The target is a helix-hairpin-helix DNA-binding motif class 1 domain-containing protein from Lampropedia.

Target sequence: MLKKLSALLLLWASMTAALAVDANQASAQELTQIKGIGEATAERIIEEREKAAFADWEDFIERVKGVGEKKAKSLSDAGLTVGGQSLEGPATGN

Starting antibody Fv, numbered sequentially along each chain: VH: EVQLQQSGPELVKPGASVKISCKASGYDDDDASDNWVKQSPEKSLEWIGEMGLYFGRTTYNQNFKAKATLTVDQSSSTAYMQLKSLTSEDSAVYYCARLLVSNDEEKPYEVVVWGTGTTVTVSS VL: DIQMTQSPASLSASVGATVTITCRTSENIRNDLAWYQQRQGKSPQLLVYAASLLEDGVPSRFSGSGSGTQYSLKINSLQSEDVARYYCQHLYKKPRTFGGGTQLEIK

Predicted starting complex, target first:
């Protein structure tokens, strides 16, 4: 019983990890499952992280061409994380 | 099409401050930043800094951190740059410029729209 | 900071000539380079973005090329209206530095 529960939790965690796609860890295929990331953007993400891991969302926005602040918010809302973190919204909500 | 209208020329005394405005009009991309650029009388261009339009984050060229402050009034779609402790070396034309981020998956690019320019003259 | 070395500083050529302005960068900027034209008394205007893409409304006699640390703006069939100052700028990281500029004249 305990091993069955552990296996279910690991499956759930694996599905959660796959859905919570991290820019520093995810494969190209996993990245393209995020709405707004196509093959070209996924390739750019992987290319940039090979130079250095993304330190935070500001670093991601600066280095990944085609992704500005508003698109970054949209990608985060769709499940992208950077270093395990979702993008914080603006203080004013704008 | 975005247009950036800047405030008119300024003639000021050394030690004063000036606040330059940059008013955006026309349809705007949602993903943009406002940049500021100094053009010296010798025609060199220096990047002063930028403000992202969604979060309002600012980044300054280190050479201008003690000189310039960037702000925005979102209700009027107007960006501002304040220059303080003016000297004759600050006499220049100052531009705002909007950097627009394209959503093109294959060829993401940044296009730039320039403001009308503001001449600042610091009299001795 | 990325150093932007633009050459030549000044250039004089006849109408109909082909001219080339170069921009060398101190590090790879991955084609994140813009070319601007500034006519006397006017604001700069975008000619080329992403090193090689022509802005809408710019004549096809202008072209950009290059990669890595070396980029060029080429003007074929030079016209009298092309008298201006030209700048390159990288947009790869901050500060977003400019080349020193090239003054183009018609002889």
């Amino acid at each position: 019983m305990l091993k069955k529960l552990s296996a279910l939790l690991l499956l759930w965690a694996s599905m959660t990890a796959a859905l919570a796609v991290d820019a520093n860890q995810a494969s190209a295929q996993e990245l393209t499952q995020i709405k707004g990331i196509g093959e070209a953007t996924a390739e750019r993400i992987i290319e940039e992280r090979e130079k250095a891991a993304f330190a935070d969302w500001e670093d991601f926005i600066e280095r990944v061409k085609g992704v500005g602040e508003k698109k970054a918010k949209s990608l985060s809302d769709a499940g992208l994380t950077v270093g395990g973190q979702s993008l914080e919204g603006p203080a004013t909500g704008n | 099409e975005v247009q950036l209208q800047q405030s008119g020329p300024e003639l000021v005394k050394p030690g004063a401050s000036v606040k330059i405005s940059c008013k955006a009009s026309g349809y705007d991309d949602d993903d943009a930043s406002d940049n500021w650029v100094k053009q010296s009388p010798e025609k060199s261009l220096e990047w002063i800094g930028e403000m992202g339009l969604y979060f309002g984050r600012t980044t300054y060229n280190q050479n201008f951190k003690a000189k310039a402050t960037l702000t925005v009034d979102q209700s009027s779609s107007t960006a501002y740059m304040q220059l303080k402790s003016l000297t004759s070396e600050d006499s220049a034309v100052y531009y705002c410029a909007r950097l627009l981020v394209s959503n093109d998956e294959e060829k993401p690019y940044e296009v730039v729209v320039w403001g009308t320019g503001t001449t600042v003259t610091v009299s001795s | 900071d990325i150093q932007m070395t633009q050459s030549p500083a000044s250039l004089s050529a006849s109408v109909g000539a082909t001219v080339t302005i170069t921009c060398r960068t101190s590090e790879n900027i991955r084609n994140d380079l813009a070319w601007y034209q500034q006519r006397q008394g006017k604001s700069p205007q975008l000619l080329v973005y992403a090193a090689s893409l022509l802005e809408d409304g710019v004549p096809s006699r202008f072209s950009g090329s290059g990669s890595g640390t070396q980029y060029s703006l080429k003007i074929n069939s030079l016209q009298s209206e092309d008298v201006a100052r030209y700048y390159c700028q990288h947009l790869y990281k901050k500060p977003r530095t400019f080349g020193g500029g090239t003054q183009l004249e018609i002889k």

Every structure here is computed, and every outcome comes from comparing predicted interfaces, not from measurement.

We begin with light-chain D32W. Asp32, in CDR-L1, lies against target Lys65 and forms a salt bridge with it. On this prediction, D32W would make binding little different. Tryptophan still rests on the lysine, so packing may roughly repay the lost charge pair. The starting design remains the incumbent, our best so far.

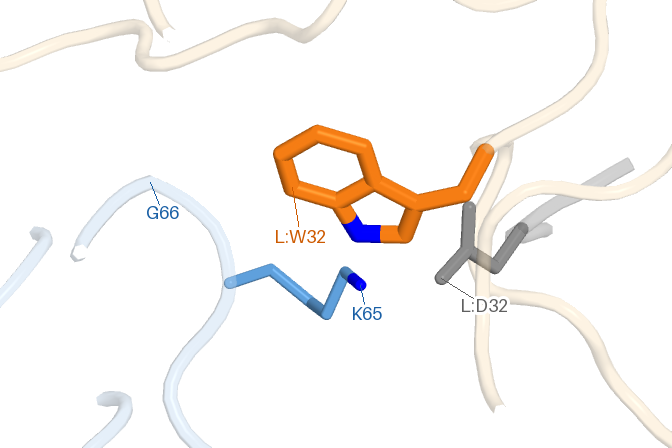
Light-chain D32W beside target Lys65 and Gly66, with the old side chain gray, the new one orange and target residues blue. These views use one predicted model apiece and draw its polar contacts as dashes; the description keeps to bonds found in a majority of the models.

Light-chain D32Y replaces the same salt-bridging aspartate. For this variant, the modelled interface binds better, and it becomes the incumbent. Tyrosine leans on target Lys65, which gains a hydrogen bond to the light-chain Tyr92 backbone but loses its bridge to heavy-chain Glu110. Light-chain Lys94 now pairs with target Glu62. Perhaps this ring, smaller than tryptophan's, lets the neighboring loop settle closer.

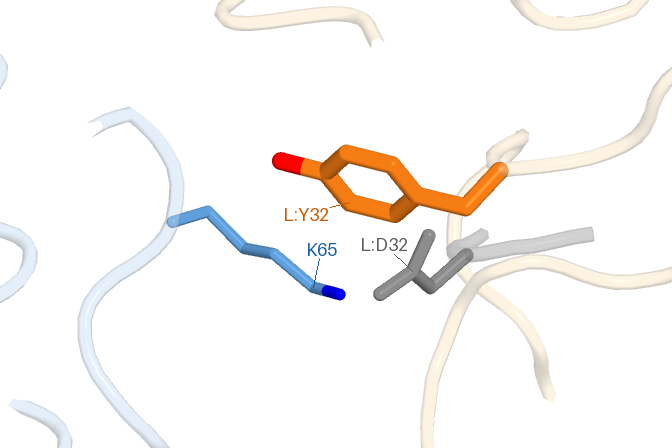
Light-chain D32Y beside target Lys65.

Heavy-chain F55K changes a CDR-H2 phenylalanine that nestles against target Glu69, Leu87, Gly89 and Pro90. If F55K goes ahead, the incumbent is predicted to be the far better binder. The variant cannot be placed reliably, but a charge probably suits this largely nonpolar patch poorly.

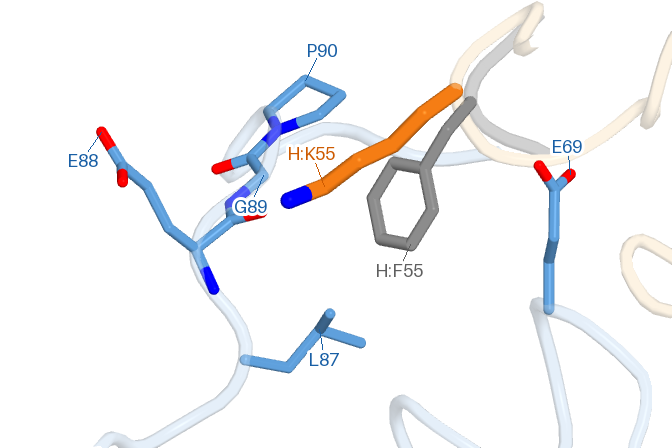
Heavy-chain F55K, overlaid on the earlier pose, with target Glu69 and Leu87 through Pro90.

Consider heavy-chain R57H/E105P. Arg57 pairs with target Glu58, while Glu105, in CDR-H3, hydrogen-bonds to the target backbone from Gly38 through Thr41. Predicted engagement of the target wanes. Histidine only grazes Glu58, and proline contacts target Gly36 and Ile37 while bonding through its backbone to Thr41. The carboxylate probably matters because a helix begins here, exposing backbone NH groups, but either mutation could be responsible.

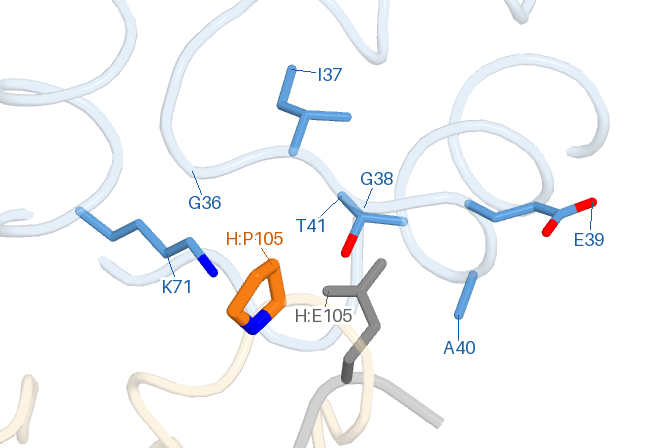
Heavy-chain E105P with target Gly36 through Thr41 and Lys71.

In heavy-chain G52S/light-chain L91S, the original glycine brushes target Glu69, and the leucine's backbone bonds to target Lys65. With these mutations, the computed association seems to hold. Ser91 keeps the backbone bond and Ser52 adds a hydrogen bond to Glu69. Losses elsewhere, including the heavy-chain Arg57 salt bridge, may cancel that gain.

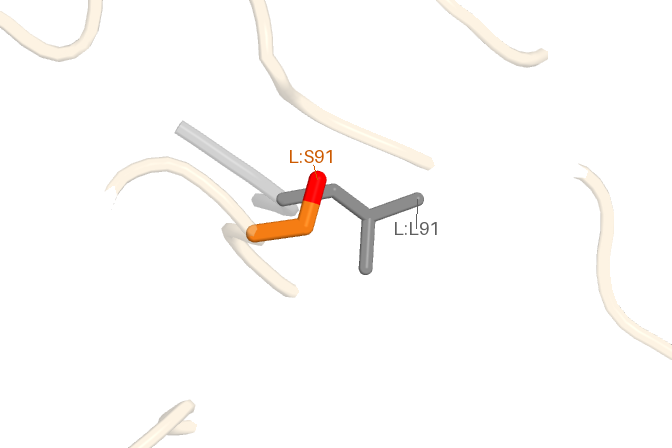
Light-chain L91S, with no target residue near enough to draw.

Now take heavy-chain D31S/F55Y. Asp31, in CDR-H1, hydrogen-bonds to the target backbone from Gly68 through Lys71, and Phe55 covers the patch around target Leu87. On this prediction, the pair would make binding weaker. Tyrosine preserves the packing and adds a bond to the target Glu88 backbone, whereas serine makes no lasting contact. Suspicion falls on losing Asp31, another carboxylate at a helix start, though neither mutation is isolated.

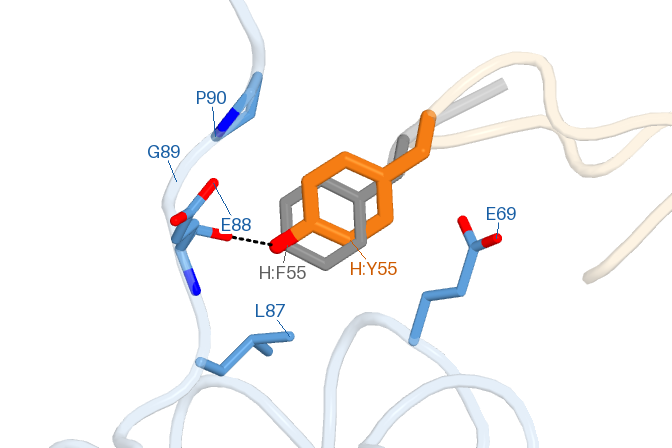
Heavy-chain F55Y with target Glu69 and Leu87 through Pro90.

Heavy-chain D30Y/light-chain L91D replaces an aspartate that skims target Lys70 and the leucine whose backbone holds target Lys65. For this variant, the modelled interface binds worse. Tyr30 finds no stable partner. Asp91 forms a salt bridge with Lys65, but light-chain Tyr92 loses its bond to that lysine, and heavy-chain Glu105 its bond to target Ala40. The added charge pair apparently cannot cover the costs.

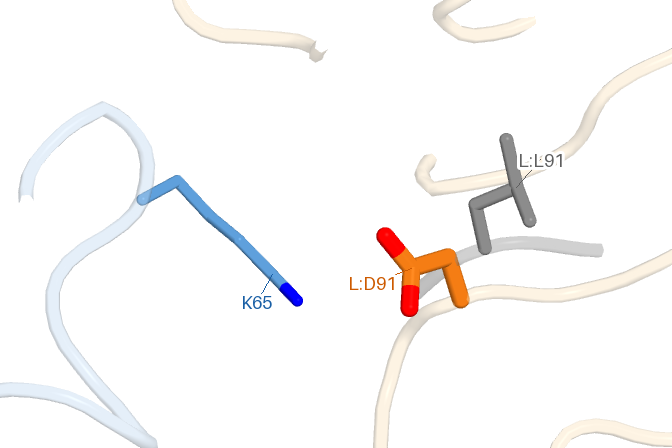
Light-chain L91D beside target Lys65.

Heavy-chain D31S/P108T removes the backbone-binding aspartate together with a CDR-H3 proline that sits against target Arg44, Lys65 and Gly66. If this goes ahead, the incumbent is expected to be much the better binder. No trustworthy pose emerges, so the new contacts are unknown. Losing an anchor while loosening a loop could explain the large drop.

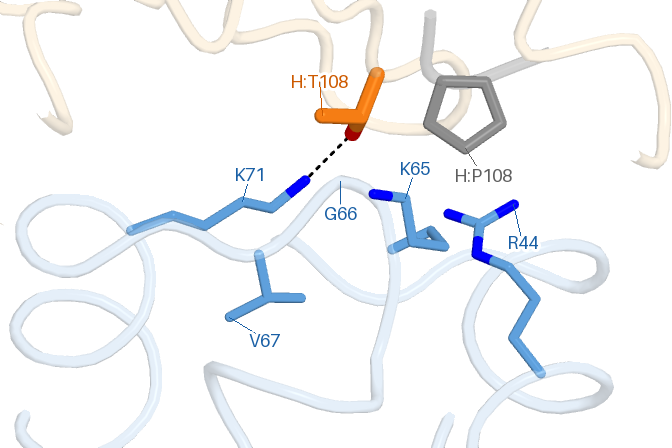
Heavy-chain P108T with target Arg44, Lys65, Gly66, Val67 and Lys71.

Light-chain Y32E exchanges the ring resting on target Lys65 for an acid. Computed engagement of the target weakens. Glutamate forms salt bridges with target Arg44 and Lys65, yet heavy-chain Glu105 loses bonds to the backbone of target Ala40 and Thr41. The likely lesson is that attractive local charge pairs can disturb more useful contacts nearby.

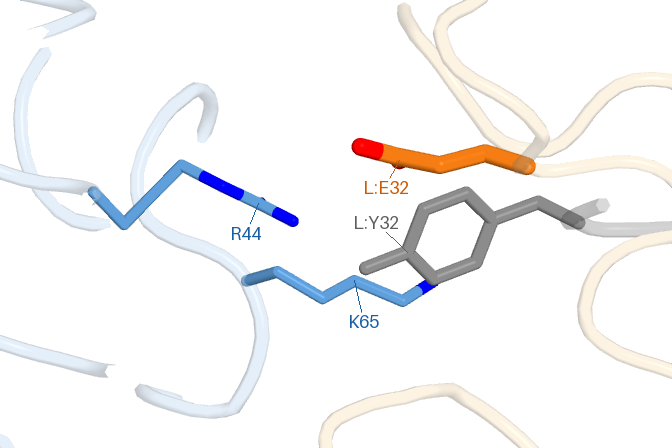
Light-chain Y32E with target Arg44 and Lys65.

Heavy-chain F55H/E110Q alters the phenylalanine on the target's Leu87 patch and a glutamate that currently has no consistent target partner. With this pair, the predicted association seems to deteriorate sharply. The pose is too uncertain to read. Histidine's polarity is a plausible cause, echoing lysine at this position, although E110Q may contribute.

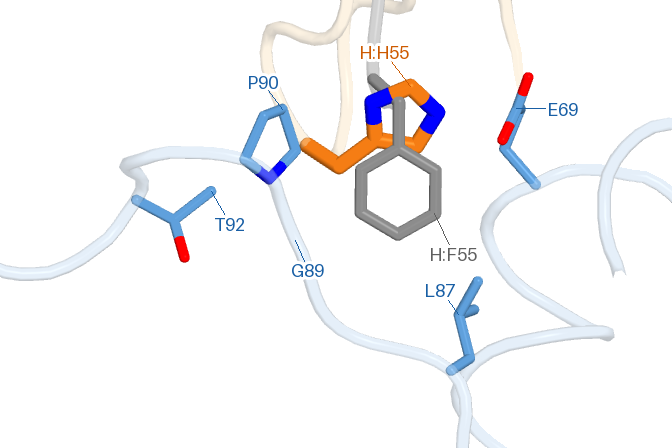
Heavy-chain F55H with target Glu69, Leu87, Gly89, Pro90 and Thr92.

Light-chain K93R changes a CDR-L3 lysine that has no settled contact with the target. On this prediction, K93R would make binding stronger, and it joins D32Y in the incumbent. Arginine forms a salt bridge with target Glu48 and lies against Arg63. Its longer reach and flat guanidinium group apparently outweigh both the nearby positive charge of target Lys51 and the loss of the light-chain Lys94 bridge.

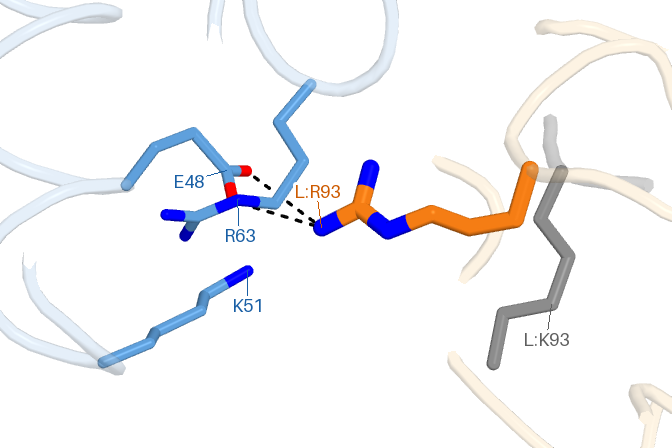
Light-chain K93R with target Glu48, Lys51 and Arg63.

Heavy-chain F55L replaces the ring that now touches target Glu69, Lys73, Leu87, Gly89 and Pro90. For this variant, the computed interface binds better, so the mutation is carried forward. Leucine retains all those partners except Lys73. The contacts do not explain the gain, though a smaller hydrophobic side chain may fit more comfortably.

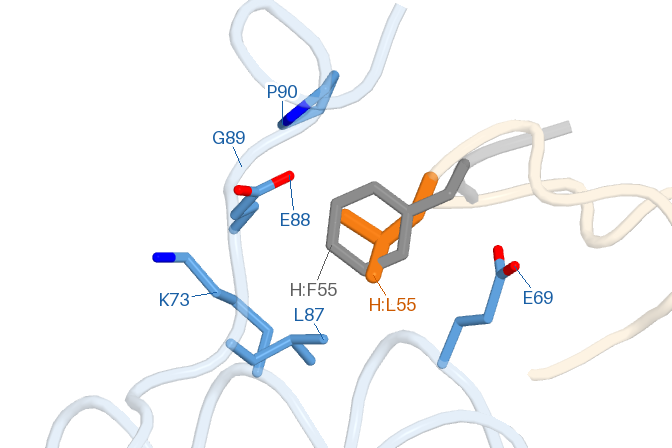
Heavy-chain F55L with target Glu69, Lys73 and Leu87 through Pro90.

In heavy-chain L53T/E105D, the leucine scarcely reaches target Glu69, and the glutamate caps the target helix that follows Gly38. If the pair goes ahead, the incumbent is predicted to be outperformed, and both mutations are kept. Thr53 stays marginal, while Asp105 keeps the cap apart from the bond to target Glu39. Heavy-chain Asn103 gains contacts with target Gly66 and Lys71, and heavy-chain Arg57 with target Leu87. The shorter acid may draw CDR-H3 closer, but the credit belongs to the pair.

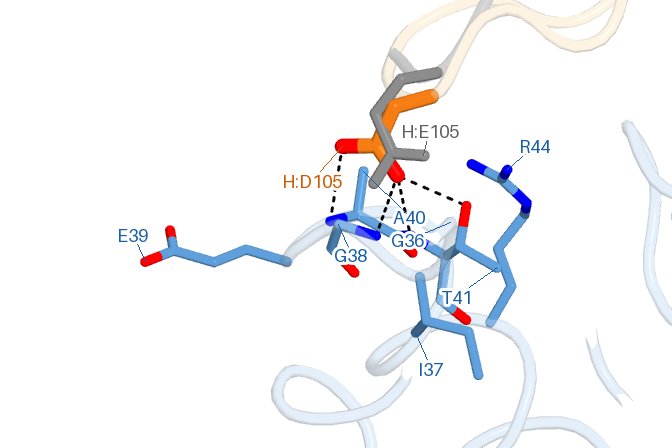
Heavy-chain E105D with target Gly36 through Thr41 and Arg44.

Heavy-chain Y54L/light-chain R30Y replaces a tyrosine lying on target Lys70 and Lys73 and an arginine paired with target Glu47. Modelled engagement of the target declines. Leucine still touches both lysines, but Tyr30 merely brushes target Lys51, and heavy-chain Asn103 loses its bond to target Gly66. The missing salt bridge, the missing ring at position 54, or both could be responsible.

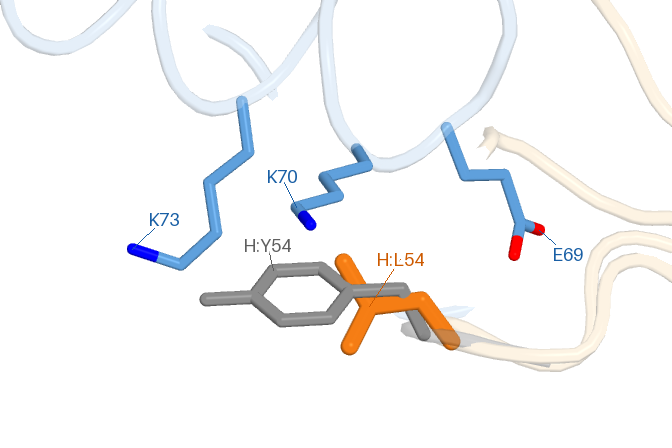
Heavy-chain Y54L with target Glu69, Lys70 and Lys73.

Heavy-chain Y54W enlarges the ring on those same target lysines. With Y54W, the predicted association seems to hold, and the incumbent stays. Tryptophan keeps both lysines and adds packing against target Glu69, while heavy-chain Leu55 trades target Pro90 for Lys73. Either aromatic appears able to cover the lysines' hydrocarbon stems.

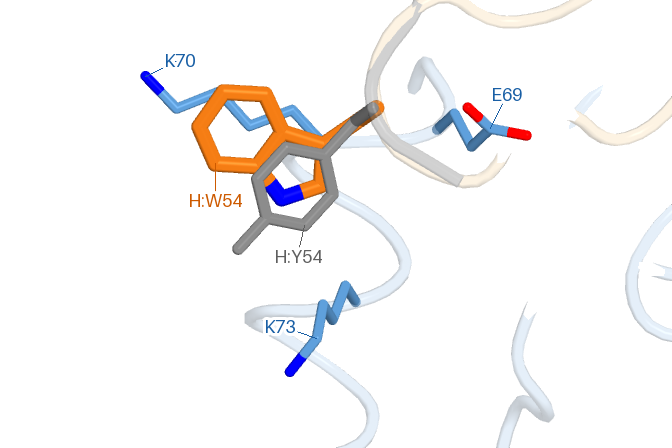
Heavy-chain Y54W with target Glu69, Lys70 and Lys73.

Light-chain Y92H changes a residue that holds target Lys65 through a backbone hydrogen bond. On this prediction, Y92H would leave binding about the same, and it is not adopted. Histidine makes the same bond, presumably because a main-chain contact depends little on which ring is attached.

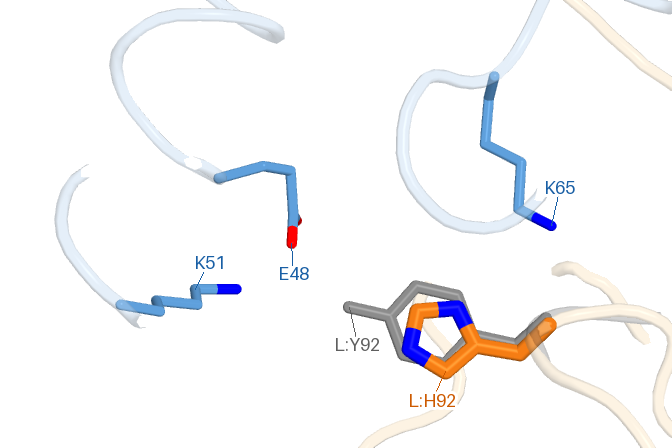
Light-chain Y92H with target Glu48, Lys51 and Lys65.

Heavy-chain D29N neutralizes an aspartate whose backbone bonds to target Lys70. For this variant, the modelled interface binds much as before, so the incumbent stands. Asparagine has no persistent target contact, suggesting that this bond contributes little.

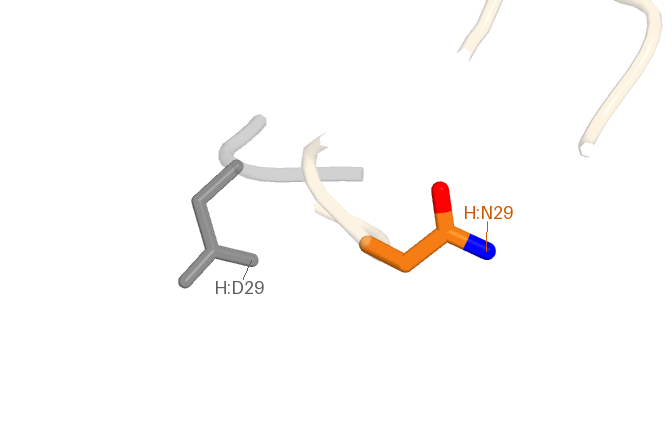
Heavy-chain D29N, with the old binder overlaid on the new pose and no target residue near enough to draw.

The best design overall combines heavy-chain L53T/F55L/E105D with light-chain D32Y/K93R. Its interface is modelled with confidence, and it is predicted to bind far better than the starting design.

Its sequence: VH: EVQLQQSGPELVKPGASVKISCKASGYDDDDASDNWVKQSPEKSLEWIGEMGTYLGRTTYNQNFKAKATLTVDQSSSTAYMQLKSLTSEDSAVYYCARLLVSNDDEKPYEVVVWGTGTTVTVSS VL: DIQMTQSPASLSASVGATVTITCRTSENIRNYLAWYQQRQGKSPQLLVYAASLLEDGVPSRFSGSGSGTQYSLKINSLQSEDVARYYCQHLYRKPRTFGGGTQLEIK

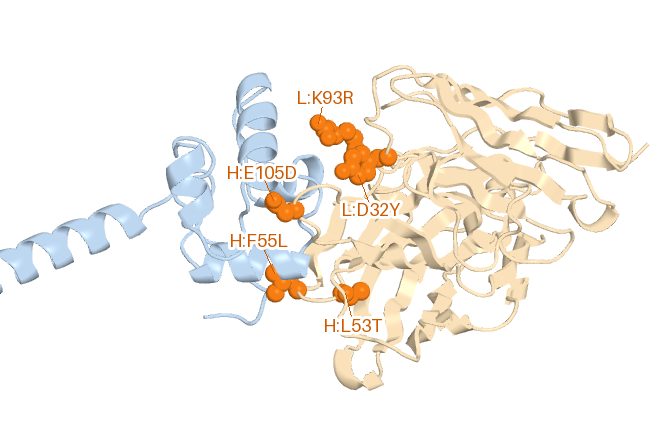
The final complex, with the target pale blue, the binder pale orange and side chains that differ from the start as orange spheres.

What does this target want from a binder? The predictions favor carboxylates where its helices begin: heavy-chain Asp31 at target Gly68 through Lys71, and heavy-chain Asp105 at target Gly38, Ala40 and Thr41. Every design that removes either acid fares worse, though always alongside another mutation. In CDR-H2, they favor a hydrophobic residue at heavy-chain 55, with leucine the best tried, against target Leu87 and Pro90. Beside it, tyrosine or tryptophan serves at heavy-chain 54, and heavy-chain Arg57 pairs with target Glu58. Around target Lys65, the favored arrangement is packing from light-chain Tyr32 and heavy-chain Pro108, supported by backbone bonds from light-chain 91 and 92. Arginine at light-chain 93 extends the interface to target Glu48 and Arg63.

The predictions argue against lysine, and probably histidine, at heavy-chain 55, and against giving up the helix-capping acids. They also discourage adding acids at light-chain 32 or 91 simply because target Lys65 is positive: those salt bridges form in the models, yet the designs carrying them are predicted to bind worse.